Client: A tryptophan lies on a strand at the site where this nanobody meets its target, an acyltransferase from the Terrabacteria group. What surrounds it?

Target sequence: MDINDLLAHLNRGEAVEGGSELHRVMIDGLSGSITIGDGVLIGHNVVLATLNHDIDPRKRSTMHSAPIVIGKNVWIGAKATVVPNVTIGDGAVIAAGAVVTKDVPANVIVGGVPAKIIKKIETSQE

Starting nanobody: QVQLQESGGGSVQAGGSLKLSCAASGRTSGINAMGWFRQAPGQDREFVATILRGGGTVYADSVKGRFTISRDNAKNTGYLQMNSLKPEDTAVYYCAAAEEPQLDIESWFAYWGQGTQVTVSS

Computed backbone of the complex, before any changes:
């Protein structure tokens, strides 16, 4: 799902197609794409940021965008933040309050600021 | 809210097997993980296993390879198959349900059953 589809769902208060559930998500940076896979659960007050500013104070008005890709069956806890240029692998769990600054592998639990791997999730499905 | 009821506890000889069940009722649509914990007398409650809505599982090291957690979403029921049981598995087993992932996996769980006794004799 691209960001335009996501905004349409949020504006109508509708569930996202494919069984994903989103609760009061803050989308920052409409210039970057956000892809959300099927079965994703996103808690309240999650920030998905695709836009940033230049580190040089003299260039602070300059914006840099990069996408966020969220795989299938990802579970993102309340108040988590995902920064630009992050891919979250299928089945990952993002603990509440985490700040995700790097790609997250499939089927792991991450948490903290910055987020780090806490545990691996075993898949008993074939 | 959510009510959880365990069943399937009992006594078994070491090396035996038991299957625990946990029936969930109430507002079950918000349950994103089901889990099992256990508490032996005089000890802190310890995590055993959890299964996520998507089917992924996490096991405590002490039970990995011997226990299998599963769920039947249509029946709102979770299961814990316990094989190769040891006397140290003797405990009250609690079913639990989670709506929100936290840094500490034990903190995920807001709803708890009343427990079912498992006794493993040598």
């Amino acid at each position: 799902m691209d960001i335009n589809d996501l905004l349409a769902h949020l504006n109508r208060g509708e569930a996202v197609e494919g069984g994903s559930e989103l609760h009061r998500v803050m989308i920052d940076g409409l210039s970057g794409s956000i892809t959300i896979g099927d079965g994703v659960l996103i808690g309240h007050n999650v920030v998905l940021a695709t836009l940033n500013h230049d580190i040089d104070p003299r260039k602070r008005s300059t914006m840099h965008s990069a996408p966020i890709v969220i795989g299938k069956n990802v579970w993102i806890g309340a108040k988590a933040t995902v920064v630009p240029n992050v891919t979250i692998g299928d089945g990952a769990v993002i603990a509440a309050g985490a700040v995700v600054t790097k790609d997250v592998p499939a089927n792991v639990i991450v948490g903290g600021v910055p987020a780090k791997i806490i545990k691996k999730i075993e898949t008993s499905q074939e | 809210q959510v009510q959880l009821q365990e069943s399937g506890g009992g006594s078994v000889q070491a090396g035996g097997s038991l299957k625990l069940s946990c029936a969930a009722s109430g507002r079950t649509s918000g349950i994103n993980a089901m889990g099992w914990f256990r508490q032996a007398p005089g000890q802190d409650r310890e995590f055993v296993a959890t299964i996520l809505r998507g089917g992924g599982t996490v096991y405590a090291d002490s039970v990995k390879g011997r226990f299998t957690i599963s769920r039947d979403n249509a029946k709102n029921t979770g299961y814990l198959q316990m094989n190769s049981l040891k006397p140290e598995d003797t405990a009250v087993y609690y079913c639990a349900a989670a709506e929100e992932p936290q840094l500490d996996i034990e903190s995920w769980f807001a709803y708890w059953g009343q427990g079912t006794q498992v006794t493993v004799s040598s």

Consultant: That is Trp75, numbering sequentially along each chain, without an antibody scheme. The target also offers hydrophobic Leu41, Val93, Ile109 and Ile121, exposed backbone around Ala78 and Ala96, and acidic Glu122. All structures and binding effects here are predictions, so experiments could disagree. Each step is compared with the baseline, the best design so far.

Client: The first step puts valine in place of Ala33 in the binder's CDR1 and leucine in place of Gly55 in CDR2. What happens?

Consultant: Computed binding goes down sharply, and no reliable pose emerges. Ala33 rests against target Trp75, while Gly55 has no lasting contact. Valine may crowd the ring, or the loop may need glycine's flexibility.

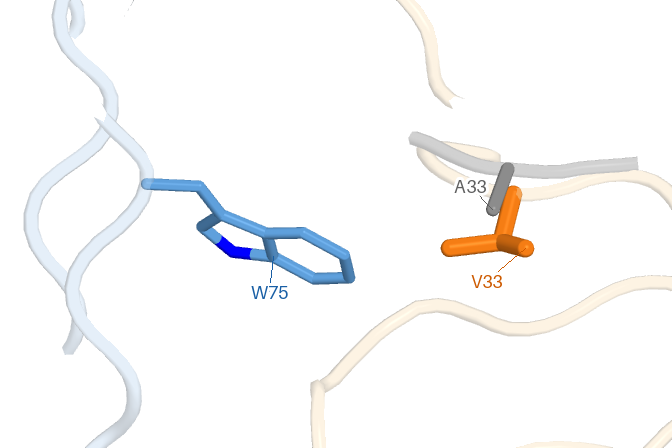
Valine in place of Ala33 beside Trp75, with the old side chain gray, the new one orange and the target blue. Throughout, dashed lines are the polar contacts of just the one model drawn; only those that persist from model to model count as bonds in the text.

Client: What about alanine in place of Leu52 and asparagine in place of Tyr59, both in CDR2?

Consultant: The predicted effect is strongly negative, with the binder's position uncertain. Leu52 lies against target Trp75 and Ile121, and Tyr59 against target Glu122. Both replacements are smaller, so lost packing is a plausible cause.

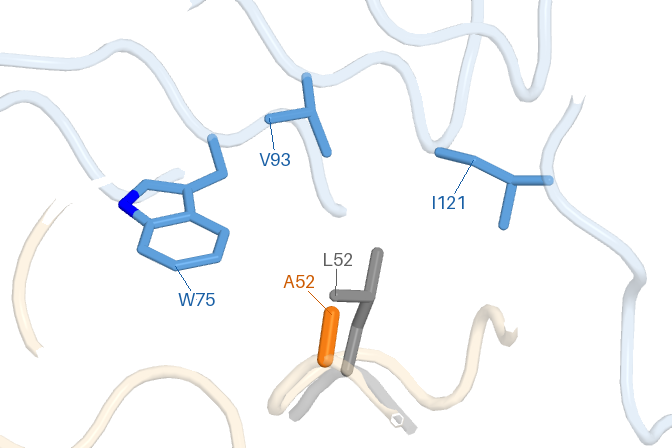
Alanine in place of Leu52, with target Trp75, Val93 and Ile121.

Client: And histidine in place of Thr57 in CDR2, with valine in place of Glu99 in CDR3?

Consultant: Computed binding holds level, so the baseline stays. Histidine keeps threonine's hydrogen bonds to the backbone of target Glu122 and adds packing there and on target Thr123, without evident benefit. Either residue at binder position 99 only grazes target Trp75.

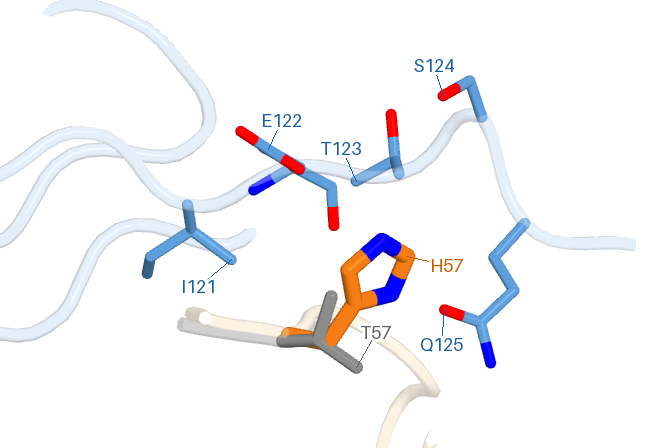
Histidine in place of Thr57, near target Ile121 through Gln125.

Client: In CDR3, how about isoleucine in place of Pro101 and tyrosine in place of Trp108?

Consultant: Computed binding goes far down, leaving no trustworthy pose. Pro101 nestles against target Trp75, Gly77, Val93 and Ala95, and pairs backbone to backbone with target Ala96. Trp108 covers target Trp75, Val93 and Ile109. Losing proline's rigidity or tryptophan's broad ring could each spoil that fit.

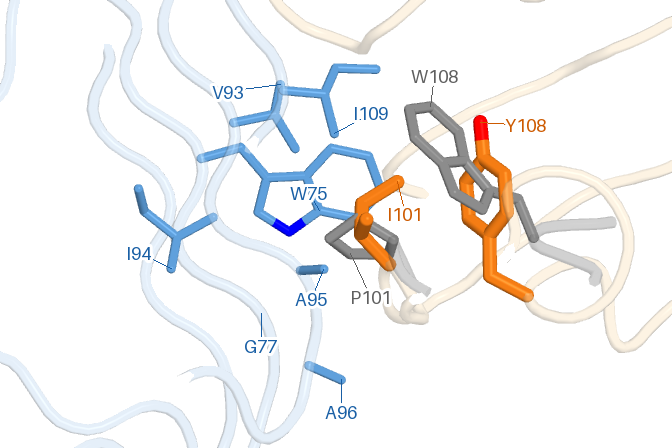
Isoleucine in place of Pro101 and tyrosine in place of Trp108, with target residues including Trp75, Val93 and Ile109.

Client: Suppose glycine goes in place of Leu52, and serine in place of Thr57?

Consultant: The predicted effect is large and negative, and the model cannot place the binder confidently. Serine could still pair through its backbone with target Glu122, but glycine has no side chain to cover target Trp75 and Ile121. I suspect that loss, though the mutations come together.

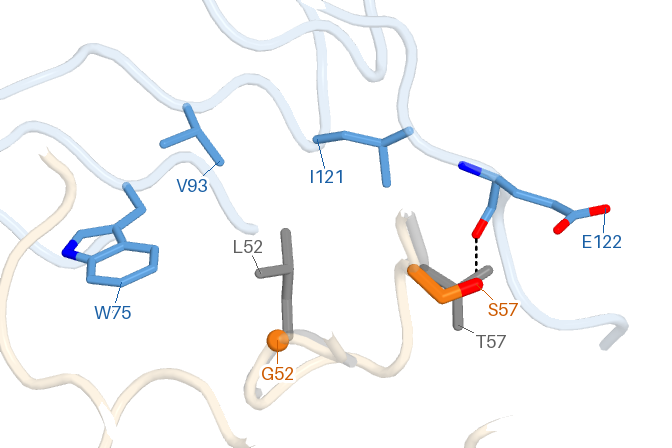
Serine in place of Thr57 and glycine in place of Leu52, with target Trp75, Val93, Ile121 and Glu122.

Client: What follows from leucine in place of Ala33, with asparagine in place of Tyr59?

Consultant: Computed binding goes down steeply, without a dependable pose. Leucine, like valine, may be too bulky where alanine meets target Trp75. But asparagine also removes the ring that lies on target Glu122, so the blame is unresolved.

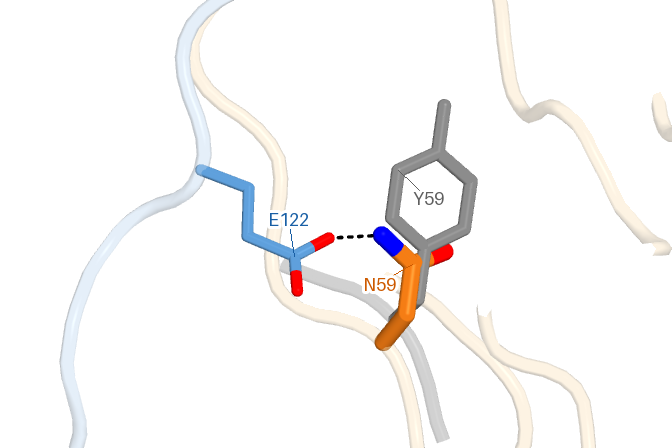
Asparagine in place of Tyr59, beside target Glu122.

Client: Next is threonine in place of Gln102 and lysine in place of Ser107, both in CDR3.

Consultant: The predicted effect is positive, and this pair enters the baseline. Threonine brushes target Ala95 and Ala96 as glutamine does, and now Ile118 too. Binder position 107 has no stable contact either way. These contacts don't explain the gain.

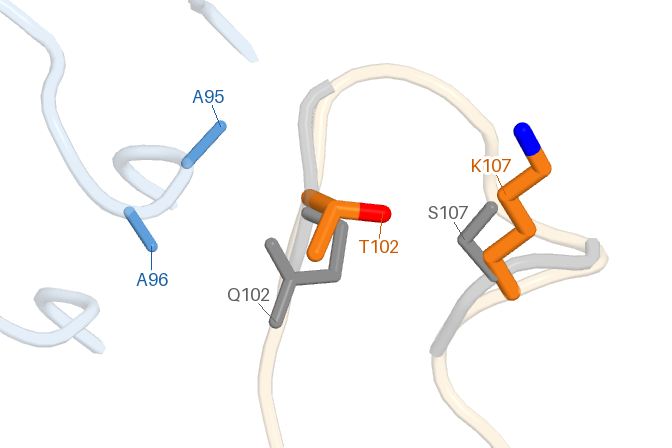
Threonine in place of Gln102 and lysine in place of Ser107, with target Ala95 and Ala96.

Client: How does it fare with glutamine in place of Asn32 in CDR1 and isoleucine in place of Glu100 in CDR3?

Consultant: Down goes computed binding, by a wide margin, and no convincing pose remains. Asn32 sits against target Leu41 and Trp75, where longer glutamine may fit poorly. Glu100 lies on target Gly77 and Ala96 and hydrogen-bonds to the backbone of target Ala78, which isoleucine's side chain cannot do.

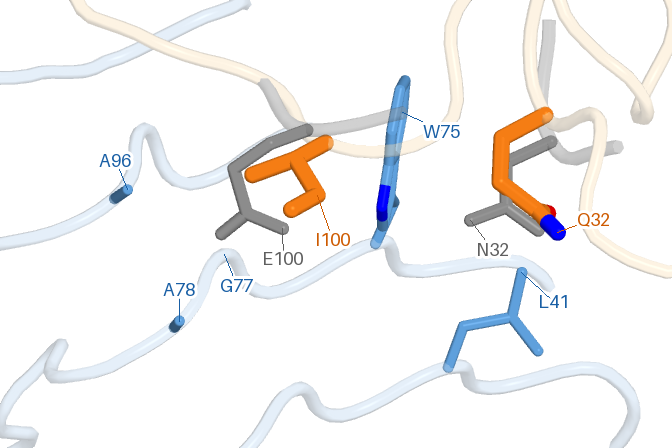
Isoleucine in place of Glu100 and glutamine in place of Asn32, with target Leu41, Trp75, Gly77, Ala78 and Ala96.

Client: And serine in place of Asn32, alone?

Consultant: The predicted effect is neutral, and asparagine stays. Serine keeps the contact with target Trp75 but loses Leu41, while binder Ala98 settles against Trp75, perhaps compensating. Asparagine's amide appears dispensable.

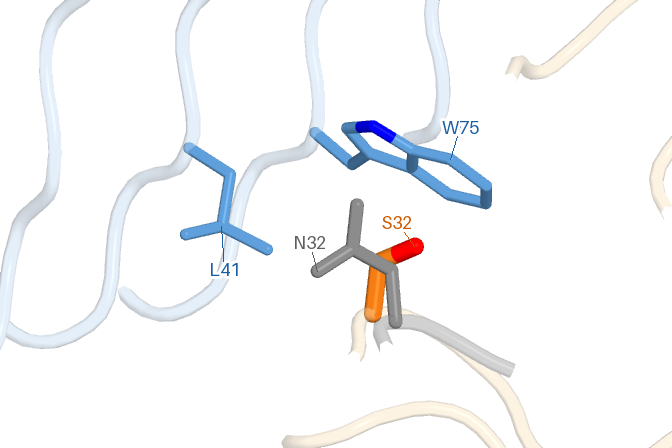
Serine in place of Asn32, with target Leu41 and Trp75.

Client: What of arginine in place of Thr57 and glutamate in place of Leu103 in CDR3?

Consultant: Computed binding goes up, and both are carried forward. Glutamate keeps leucine's packing on target Gly111 and Ile118 and adds a hydrogen bond to the backbone of target Gly112. Arginine retains the backbone pairing with target Glu122 but drops threonine's other bond. Binder Tyr59 packs on Glu122, while binder Lys64 loses its salt bridge there. Neither mutation can take sole credit.

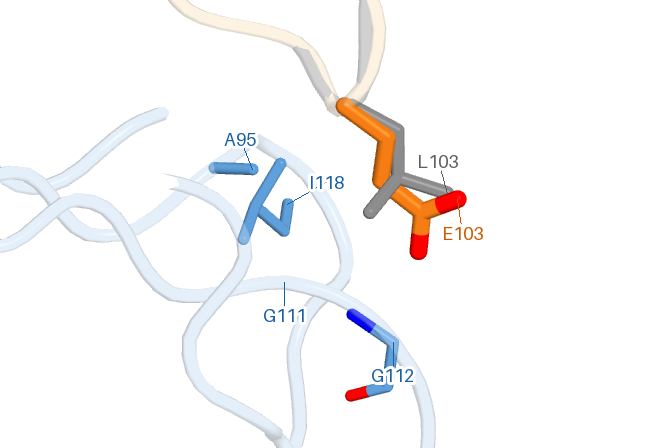
Glutamate in place of Leu103, with target Ala95, Gly111, Gly112 and Ile118.

Client: What does proline in place of Asn32 do?

Consultant: Its predicted effect is positive, making this the baseline. Proline packs on target Leu41 and Trp75 as asparagine does, and its compact, nonpolar ring may suit them better or steady the loop. Elsewhere, binder Leu52 reaches target Val93, binder Ile105 meets target Ile109, and the Lys64 salt bridge returns.

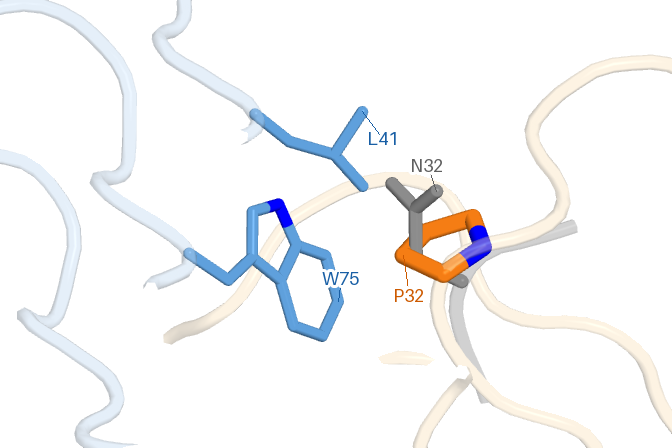
Proline in place of Asn32, with target Leu41 and Trp75.

Client: Now phenylalanine in place of Leu52, with alanine in place of Gly56 in CDR2?

Consultant: Computed binding goes down a long way. Phenylalanine keeps target Val93 and Ile121 but loses Trp75, and alanine only skims target Ile121 through Thr123. Binder Arg53 loses a hydrogen bond to the backbone of target Gly39, and binder Tyr59 leaves target Glu122. Added bulk may displace CDR2, and extra CDR3 packing doesn't make up for it.

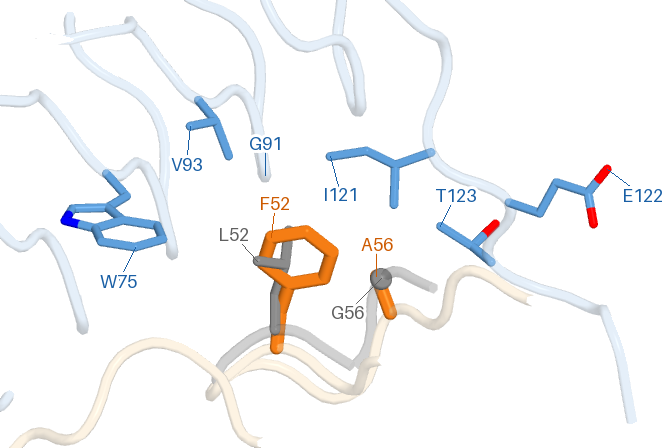
Phenylalanine in place of Leu52 and alanine in place of Gly56, with target residues including Trp75, Val93 and Ile121.

Client: And valine in place of Arg57, with lysine in place of Glu103?

Consultant: Computed binding barely moves, so neither is kept. Valine preserves the backbone pairing with target Glu122 and packs there, while binder Tyr59 slips away. Lysine still lies on target Gly111 and Ile118 but lacks the bond to Gly112. That suggests neither the bond nor the negative charge is essential.

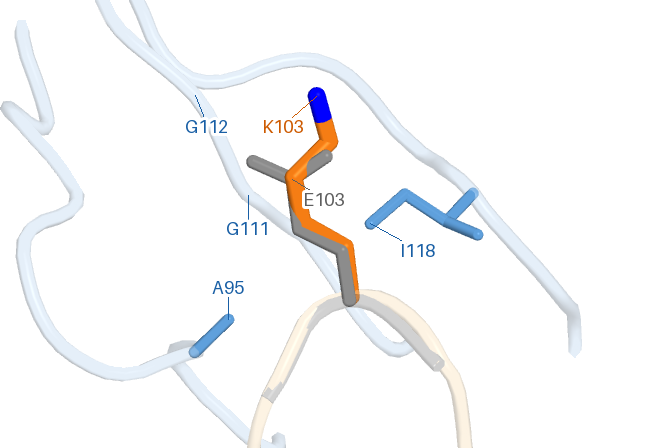
Lysine in place of Glu103, with target Ala95, Gly111, Gly112 and Ile118.

Client: How about arginine in place of Ser29 in CDR1 and asparagine in place of Gly56?

Consultant: The predicted effect is negative. Arginine, like serine, hardly reaches target Glu21. Asparagine gains a hydrogen bond to target Asn107 and packs on target Ile121 and Thr123, but binder Leu52 comes off target Trp75, Val93 and Ile121. The new contacts seem a poor trade for that hydrophobic packing.

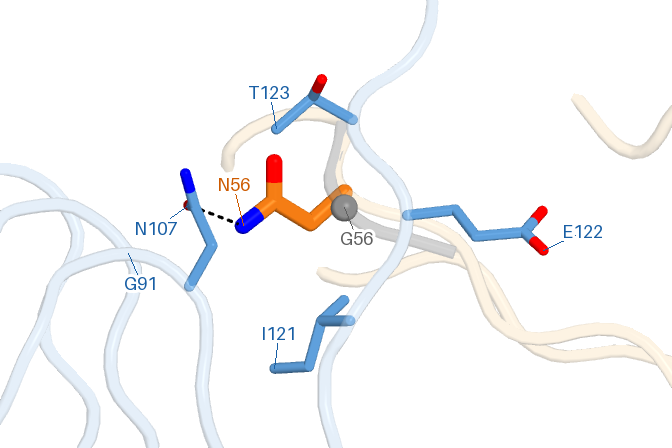
Asparagine in place of Gly56, with target residues including Asn107, Ile121 and Thr123.

Client: What if arginine in place of Ser29 comes with tyrosine in place of Arg53 in CDR2?

Consultant: Computed binding is about unchanged, and the baseline stands. Arg29 now forms a salt bridge with target Glu21. Tyrosine gives up Arg53's bond to target Gly39 and its packing on Leu41, merely grazing target Asn73. Gain and loss may cancel.

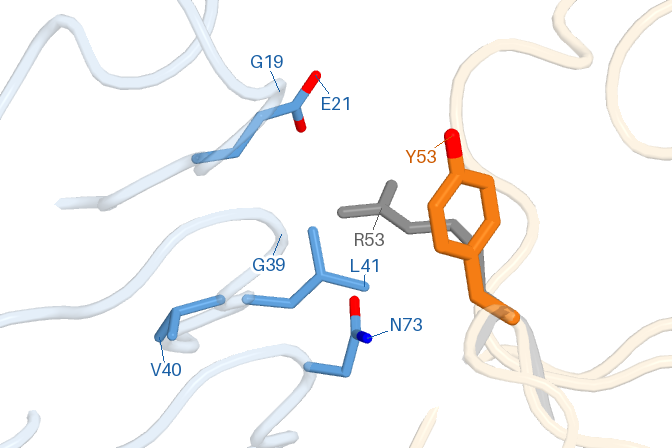
Tyrosine in place of Arg53, with target residues including Glu21, Gly39, Leu41 and Asn73.

Client: Which design comes out best, and what does this target want?

Consultant: The one carrying Pro32, Arg57, Thr102, Glu103 and Lys107. Its computed binding is far above the start's, with a confidently modelled interface.

Final nanobody: QVQLQESGGGSVQAGGSLKLSCAASGRTSGIPAMGWFRQAPGQDREFVATILRGGGRVYADSVKGRFTISRDNAKNTGYLQMNSLKPEDTAVYYCAAAEEPTEDIEKWFAYWGQGTQVTVSS

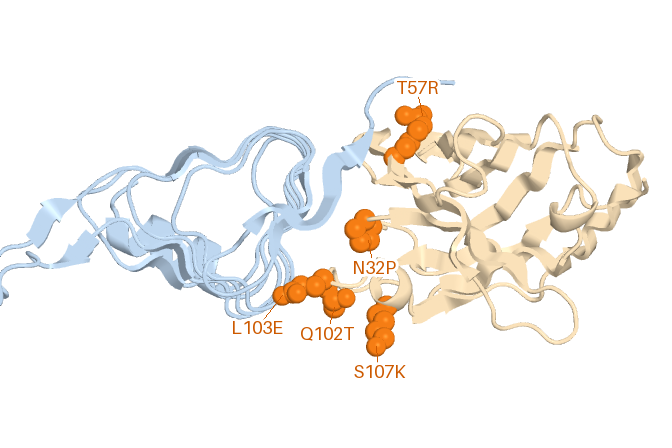
The whole final complex, with the target pale blue, the binder pale orange and the side chains that differ from the start as orange spheres.

Consultant: The predictions favor close nonpolar packing around target Trp75 and its hydrophobic neighbors, supplied by binder Pro32, Leu52, Pro101 and Trp108. Of these, only proline at 32 has its benefit isolated. They also favor hydrogen bonds to exposed target backbone, from binder Glu100 to Ala78, Pro101 to Ala96 and position 57 to Glu122. Binder Tyr59 and Lys64 add packing and a salt bridge at Glu122. Binder position 57 accepts varied side chains, and 103 accepts a long one of either charge.

Though the evidence comes from paired mutations, the predictions argue against enlarging binder Ala33, Gly55 or Gly56, resizing Leu52, or replacing Tyr59, Glu100, Pro101 or Trp108. Above all, they disfavor gaining contacts at the rim at the cost of packing around target Trp75.